Editing a nanobody against a KTSC domain-containing protein

The target was a KTSC domain-containing protein from Pseudomonadota: MEMNYVDSKSVDQIGYDEETSECHVIFKKSGHYVYSEVIPDVWEQFQNADSKGIFVNEEFKKKAYPCRKL

The starting nanobody, numbered sequentially along its chain, was: DVQLVESGGGLVQPGGSLRLSCAASGFTSSIKIMGWFRQAPGKEREFIGSILIKSGSTFYAVSEKGRFTISRDNSKNTLYLQMNSLRPEDTAVYYCAALGKGGGPGLHYWGQGTLVTVSS

Here is the predicted structure of the unmutated complex.
Amino acid sequence: MEMNYVDSKSVDQIGYDEETSECHVIFKKSGHYVYSEVIPDVWEQFQNADSKGIFVNEEFKKKAYPCRKL
Amino acid sequence: DVQLVESGGGLVQPGGSLRLSCAASGFTSSIKIMGWFRQAPGKEREFIGSILIKSGSTFYAVSEKGRFTISRDNSKNTLYLQMNSLRPEDTAVYYCAALGKGGGPGLHYWGQGTLVTVSS
Repeated sequence: MEMNYVDSKSVDQIGYDEETSECHVIFKKSGHYVYSEVIPDVWEQFQNADSKGIFVNEEFKKKAYPCRKL
Repeated sequence: DVQLVESGGGLVQPGGSLRLSCAASGFTSSIKIMGWFRQAPGKEREFIGSILIKSGSTFYAVSEKGRFTISRDNSKNTLYLQMNSLRPEDTAVYYCAALGKGGGPGLHYWGQGTLVTVSS
């Protein structure tokens, strides 16, 4: 799994584990979150989103993706 | 179950360095992610950084990235936090945390914390 730094006010790093379909999001203040059941198409959309923070809220949170936090 | 014990805290002068240790024991093969947090008096607990156990990839809160380094000794199940250029604002209780495999509520573990005081 590769993690990438992003230019965002709230999100520091994002990554995707193809074997487990898990999207990893490191927030600058809130910590390390893991969203499950993220299909590759959604991951591609996330990578290309203009605002990673808005994407997390509108896709992962509002659609209630399974989530665990460290 | 997993037990986490932090050590290495103490009194250090501004500009100094300190290395914290977190010894993990018990059912440690279930651990997926480990990390460090801190809580200063009167403030909320703050994320410092984390490490994926399988890959060794590390991640840091932006504000602390340049001064703090996370590493792990695989043979000893020990997580480290190297802190450099310490400032009075770094005074806090430092906690080690671990997230296990699966989704159950009993798969998230915390240590009791170790106090770091940065003062003249």

All structures and binding effects described here were computed, not measured.

The first mutant carried S50M and F59S in CDR2 and A98F in CDR3, and with these in the sequence, predicted affinity was lower. Neither it nor the starting nanobody could be placed reliably on the target, so contacts could not explain the difference.

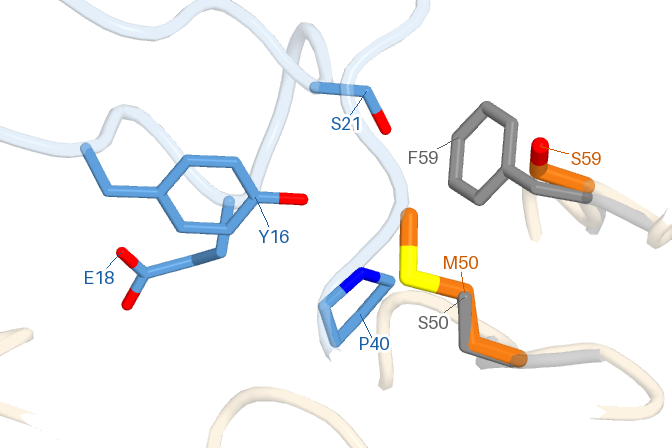
S50M and F59S near target Y16, E18, S21 and P40, with the old binder laid onto the new pose (old side chains gray, new ones orange, target residues blue). Each close-up shows one of several predicted models, with close polar atoms joined by dashes; only those that persist from model to model count as bonds in the text.

The CDR1 mutant K32E was compared with the starting sequence, and its predicted binding was better. A defined pose emerged, in which E32 formed a salt bridge with target R68, despite lying near the like charge of target E22. The lysine may have been repelled by that arginine. This mutant became the parent sequence.

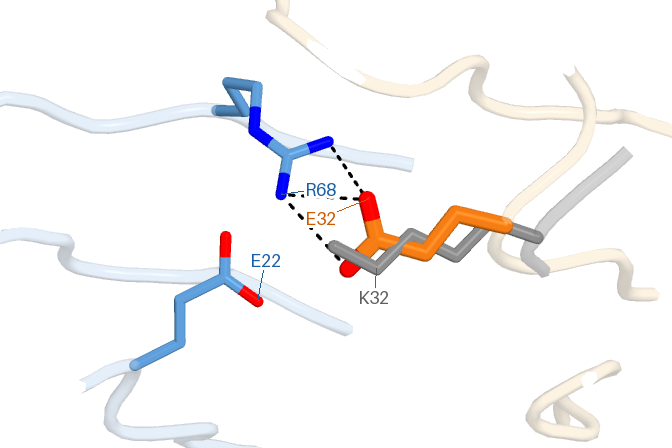
K32E beside target E22 and R68.

After F59L and the CDR3 edit L99I, the modelled interface was much less stable. F59 had packed against target M1, M3, Q13, I26 and H32, and L99 against target R68, K69 and L70. The pose became uncertain although both replacements were hydrophobic, suggesting that shape mattered at one site or both.

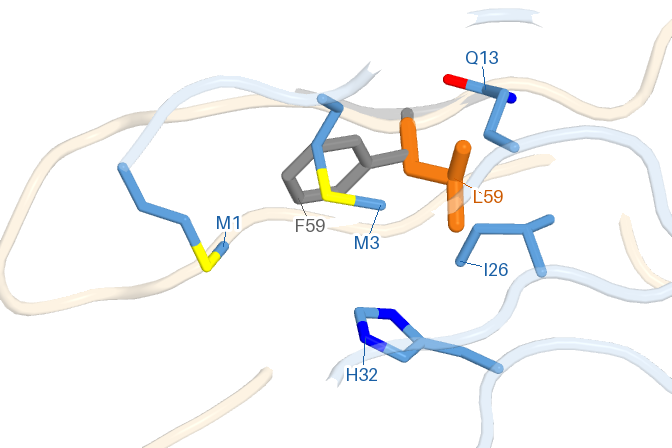
F59L laid onto the parent pose, among target M1, M3, Q13, I26 and H32.

With F59H and the CDR3 edit H108Y in place, expected affinity fell. H108 had rested on target L70, and the mutant had no dependable placement. A more polar ring at 59 may have suited the target's methionines and isoleucine poorly, or tyrosine may have been too large at 108.

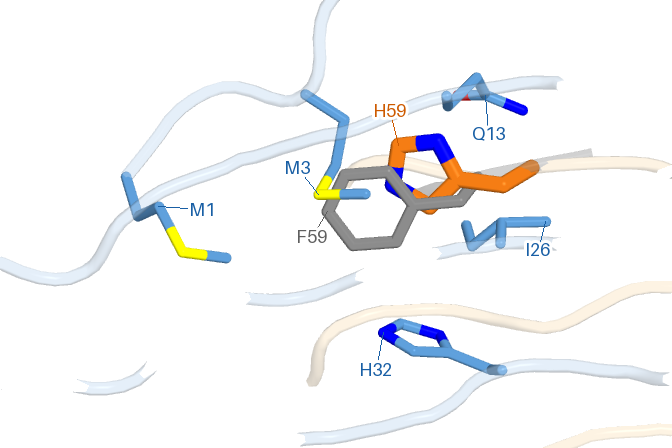
F59H with target M1, M3, Q13, I26 and H32.

The mutant pairing F59N with G100A in CDR3 was predicted to bind worse than the parent sequence. Its pose was unresolved. Asparagine removed the aromatic surface at 59, while alanine may have restricted the backbone where G100 had hydrogen-bonded to target R68.

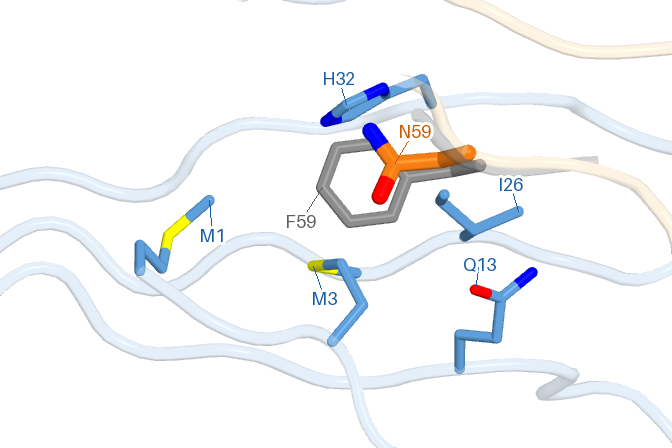
F59N with target M1, M3, Q13, I26 and H32.

The CDR1 edits I33V and G35D left the computed interface far less stable. I33 had packed against target H32 and L70, and G35 had just grazed that leucine. No clear pose remained, perhaps because valine reached less far or because aspartate put a charge beside a hydrophobic side chain.

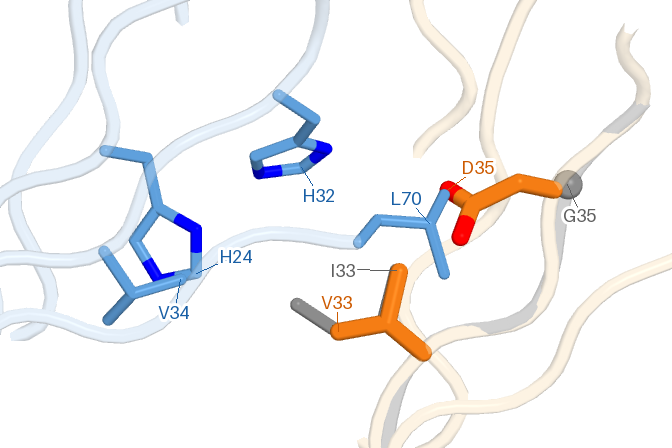
I33V and G35D laid onto the parent pose, near target H24, H32, V34 and L70.

Once S50N, L52Y and H108R were introduced, predicted affinity dropped sharply. In CDR2, S50 had hydrogen-bonded to target H32 and L52 had lain against target M1 and H24, while H108 had met target L70. All the replacements were larger, so crowding was plausible, but the mutant's placement was too uncertain to tell.

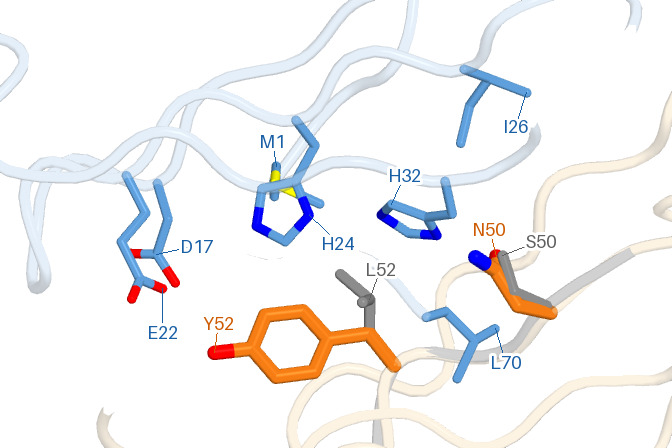
S50N and L52Y laid onto the parent pose, with target residues including M1, H24 and H32.

The E32D and H108N mutant was predicted to bind about as well as the parent sequence, and was not carried forward. D32 kept the salt bridge to target R68 and stayed near target E22. N108 traded packing on target L70 for a hydrogen bond to the backbone of target K69, and binder L52 lost its packing against target H24. Gains and losses may have cancelled.

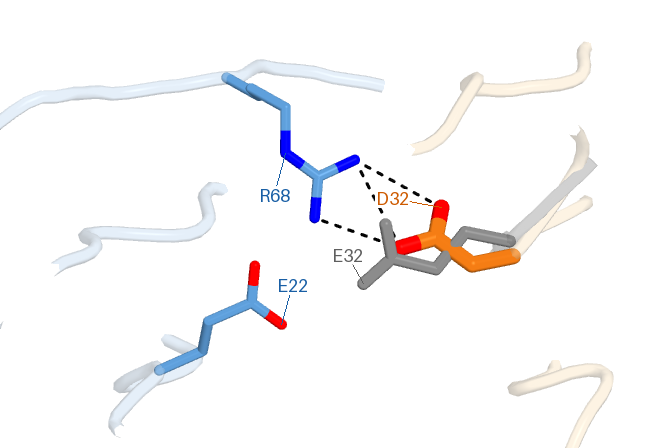
E32D beside target E22 and R68.

After F59L and the CDR3 edit G103E, the modelled interface was much less stable. G103 had only brushed target R68, and there was no trustworthy pose to show a salt bridge from the glutamate. Losing either the ring at 59 or the glycine's flexibility could have been responsible.

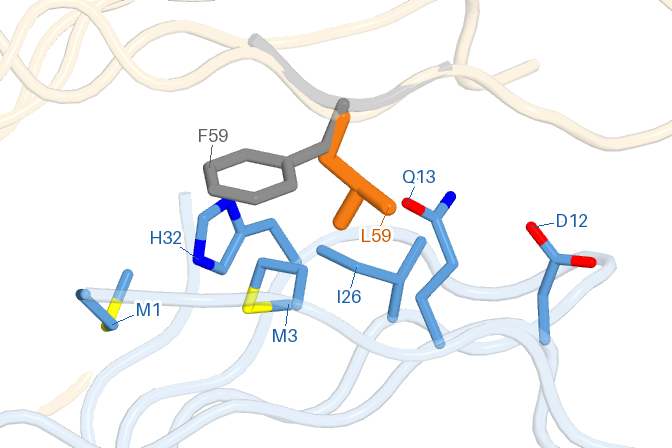
F59L laid onto the parent pose, near target M1, M3, D12, Q13, I26 and H32.

With L99E and H108N in the sequence, expected affinity was far lower. The nanobody no longer had a convincing position. Since H108N had been tolerated alongside E32D, suspicion fell on L99E. Although target R68 and K69 are basic, this site seemed to need leucine's nonpolar packing more than an opposite charge.

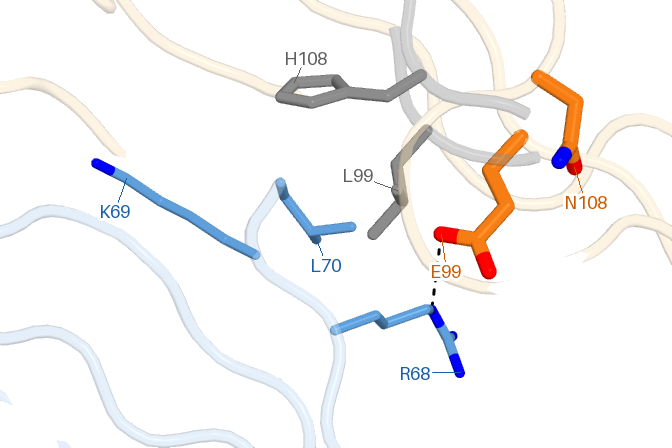
L99E and H108N with target R68, K69 and L70.

G35F was tried alone against the parent sequence, and its predicted binding was worse. Glycine had made only glancing contact with target L70, and the mutant's pose was uncertain. There was probably little room for a ring, though a disturbance of the nanobody's own fold was also possible.

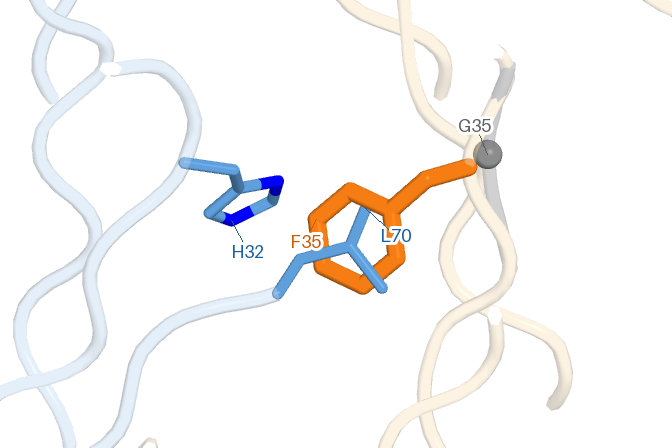
G35F laid onto the parent pose, near target H32 and L70.

After E32S and the CDR3 edit G102Y, the modelled interface was much more stable. G102 had scarcely reached target R68, whereas Y102 packed against target S36, E37 and P66 and hydrogen-bonded to E37, a mixed surface well suited to a ring bearing a hydroxyl. S32 replaced the salt bridge to target R68 with a hydrogen bond and removed the like charge near target E22. Either edit could have contributed, and both entered the parent sequence.

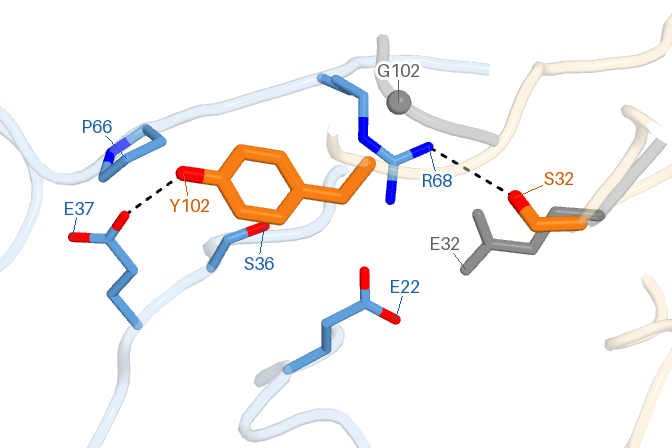
G102Y and E32S with target E22, S36, E37, P66 and R68.

Once M34Y in CDR1 and A98V were added, predicted affinity fell steeply. Both original residues had only skimmed target L70, so lost contacts hardly explained why the pose became unreliable. The larger side chains may have disturbed the support beneath the binding loops.

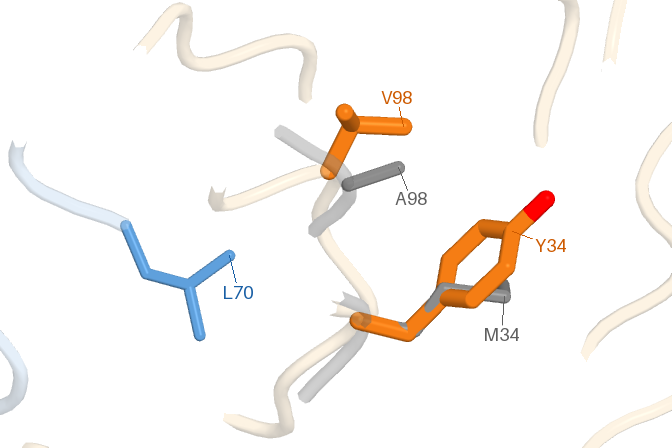
M34Y and A98V laid onto the parent pose, near target L70.

The S50N and L99T mutant was predicted to bind far worse than the parent sequence. It could not be positioned with confidence. Asparagine may have fitted poorly where S50 had hydrogen-bonded to target H32, and the shorter, polar threonine probably could not match leucine's packing along target R68, K69 and L70.

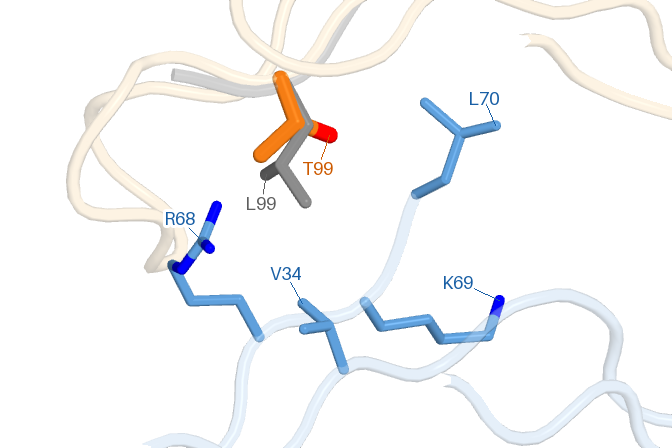
L99T laid onto the parent pose, near target V34, R68, K69 and L70.

G35M together with F59Y made the computed interface far less stable. In the parent, F59 lay against target H24 as well as its earlier partners, and G35 remained at the edge of target L70. The added hydroxyl or the methionine's bulk could have crowded these sites, but no reliable pose distinguished the two.

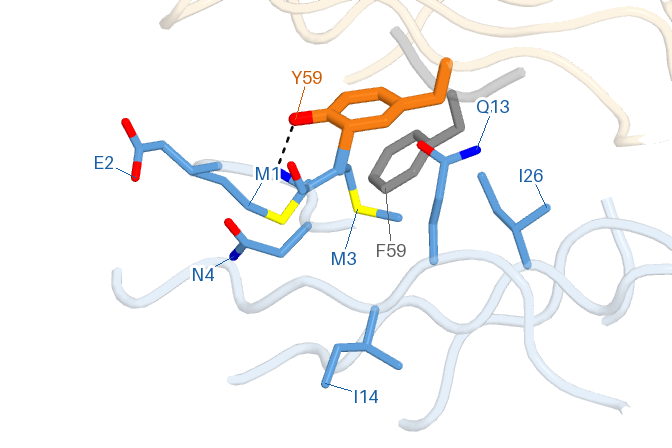
F59Y with target residues including M1, M3, Q13 and I26.

With I33L, G35M and F59L in place, expected affinity was much lower. I33 had packed against target H32, V34 and L70. The edits reshaped that side chain, added bulk at 35 and removed the ring at 59, and any of these might have left the pose undefined.

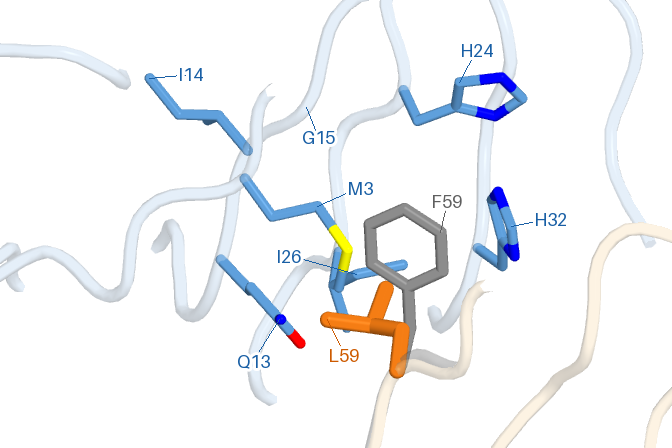
F59L laid onto the parent pose, with target residues including M3, H24, I26 and H32.

The CDR2 mutant K54R, S55N and S57T was compared with the parent sequence, and its predicted binding was better. R54 kept the lysine's salt bridge to target E19, packed against that residue and added a bridge to target D17, plausibly because its broad guanidinium group could span neighbouring acids. T57, with its extra methyl, packed against target M1 and M3, which serine had only grazed. N55 made just marginal contact with target M1 and D17. The three edits were carried forward together, their separate contributions unknown.

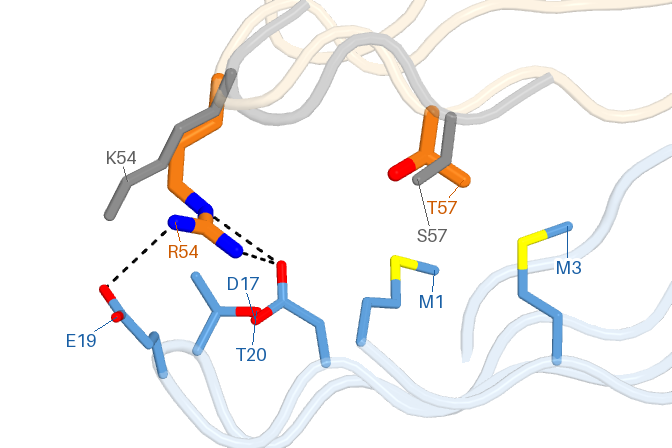
K54R and S57T with target M1, M3, D17, E19 and T20.

After M34F and the CDR3 edit K101D, the modelled interface was less stable. As before, residue 34 barely reached target L70 and residue 101 barely reached target R68, so the aspartate gained no salt bridge. Elsewhere, S32 regained a hydrogen bond to target R68 that the current parent lacked, and R54 picked up packing on target T20, while Y102 lost its packing on target E37. These mixed shifts did not clearly explain the result.

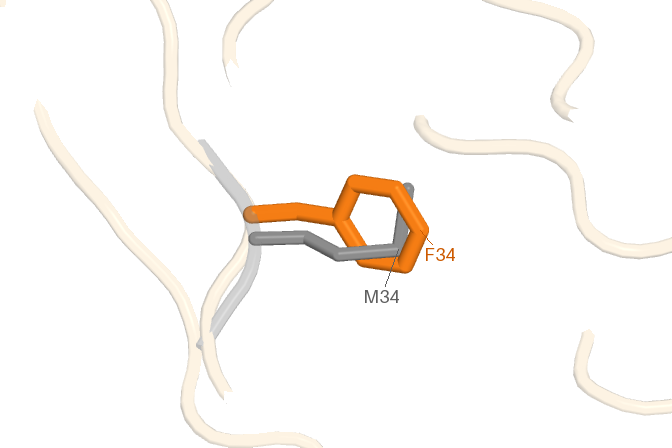
M34F, with no target residue close enough to be drawn.

The best design overall carried K32S, K54R, S55N, S57T and G102Y. It was predicted to bind far better than the start, with moderate confidence in its interface: DVQLVESGGGLVQPGGSLRLSCAASGFTSSISIMGWFRQAPGKEREFIGSILIRNGTTFYAVSEKGRFTISRDNSKNTLYLQMNSLRPEDTAVYYCAALGKYGGPGLHYWGQGTLVTVSS

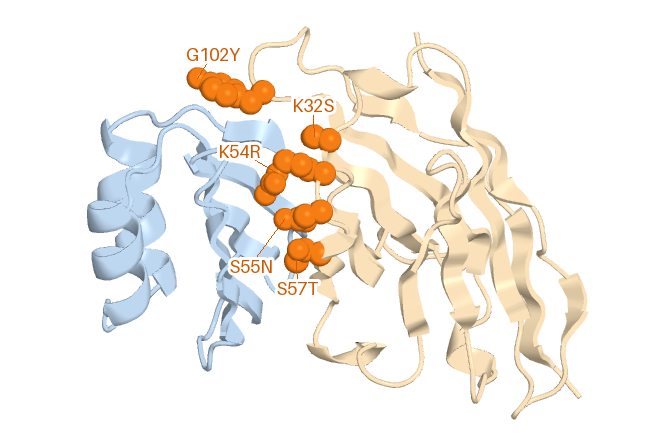
The final complex, with the target pale blue, the binder pale orange and side chains that differ from the start as orange spheres.

The predictions favored a binder with a closely fitted, largely hydrophobic centre. That meant phenylalanine at 59 against target M1, M3, Q13, H24, I26 and H32, leucine at 99 along target R68 to L70, isoleucine at 33 against target H32 and L70, and a small hydrogen-bonding serine at 50 for target H32. Binder L52 covered target M1 and H24, binder F37, A97 and H108 met target L70, and the G100 backbone bonded to target R68. Framework F47, V62 and K65 added packing but were never varied.

Around that centre, the favored combinations put tyrosine at 102 against target S36, E37 and P66, arginine at 54 by target D17 and E19, threonine at 57 on target M1 and M3, and serine or an acid in place of lysine at 32, near target R68. The predictions argued against replacing F59, L99 or I33, and against enlarging binder residues 34, 35, 50 or 98, although among those edits only G35F was tested alone.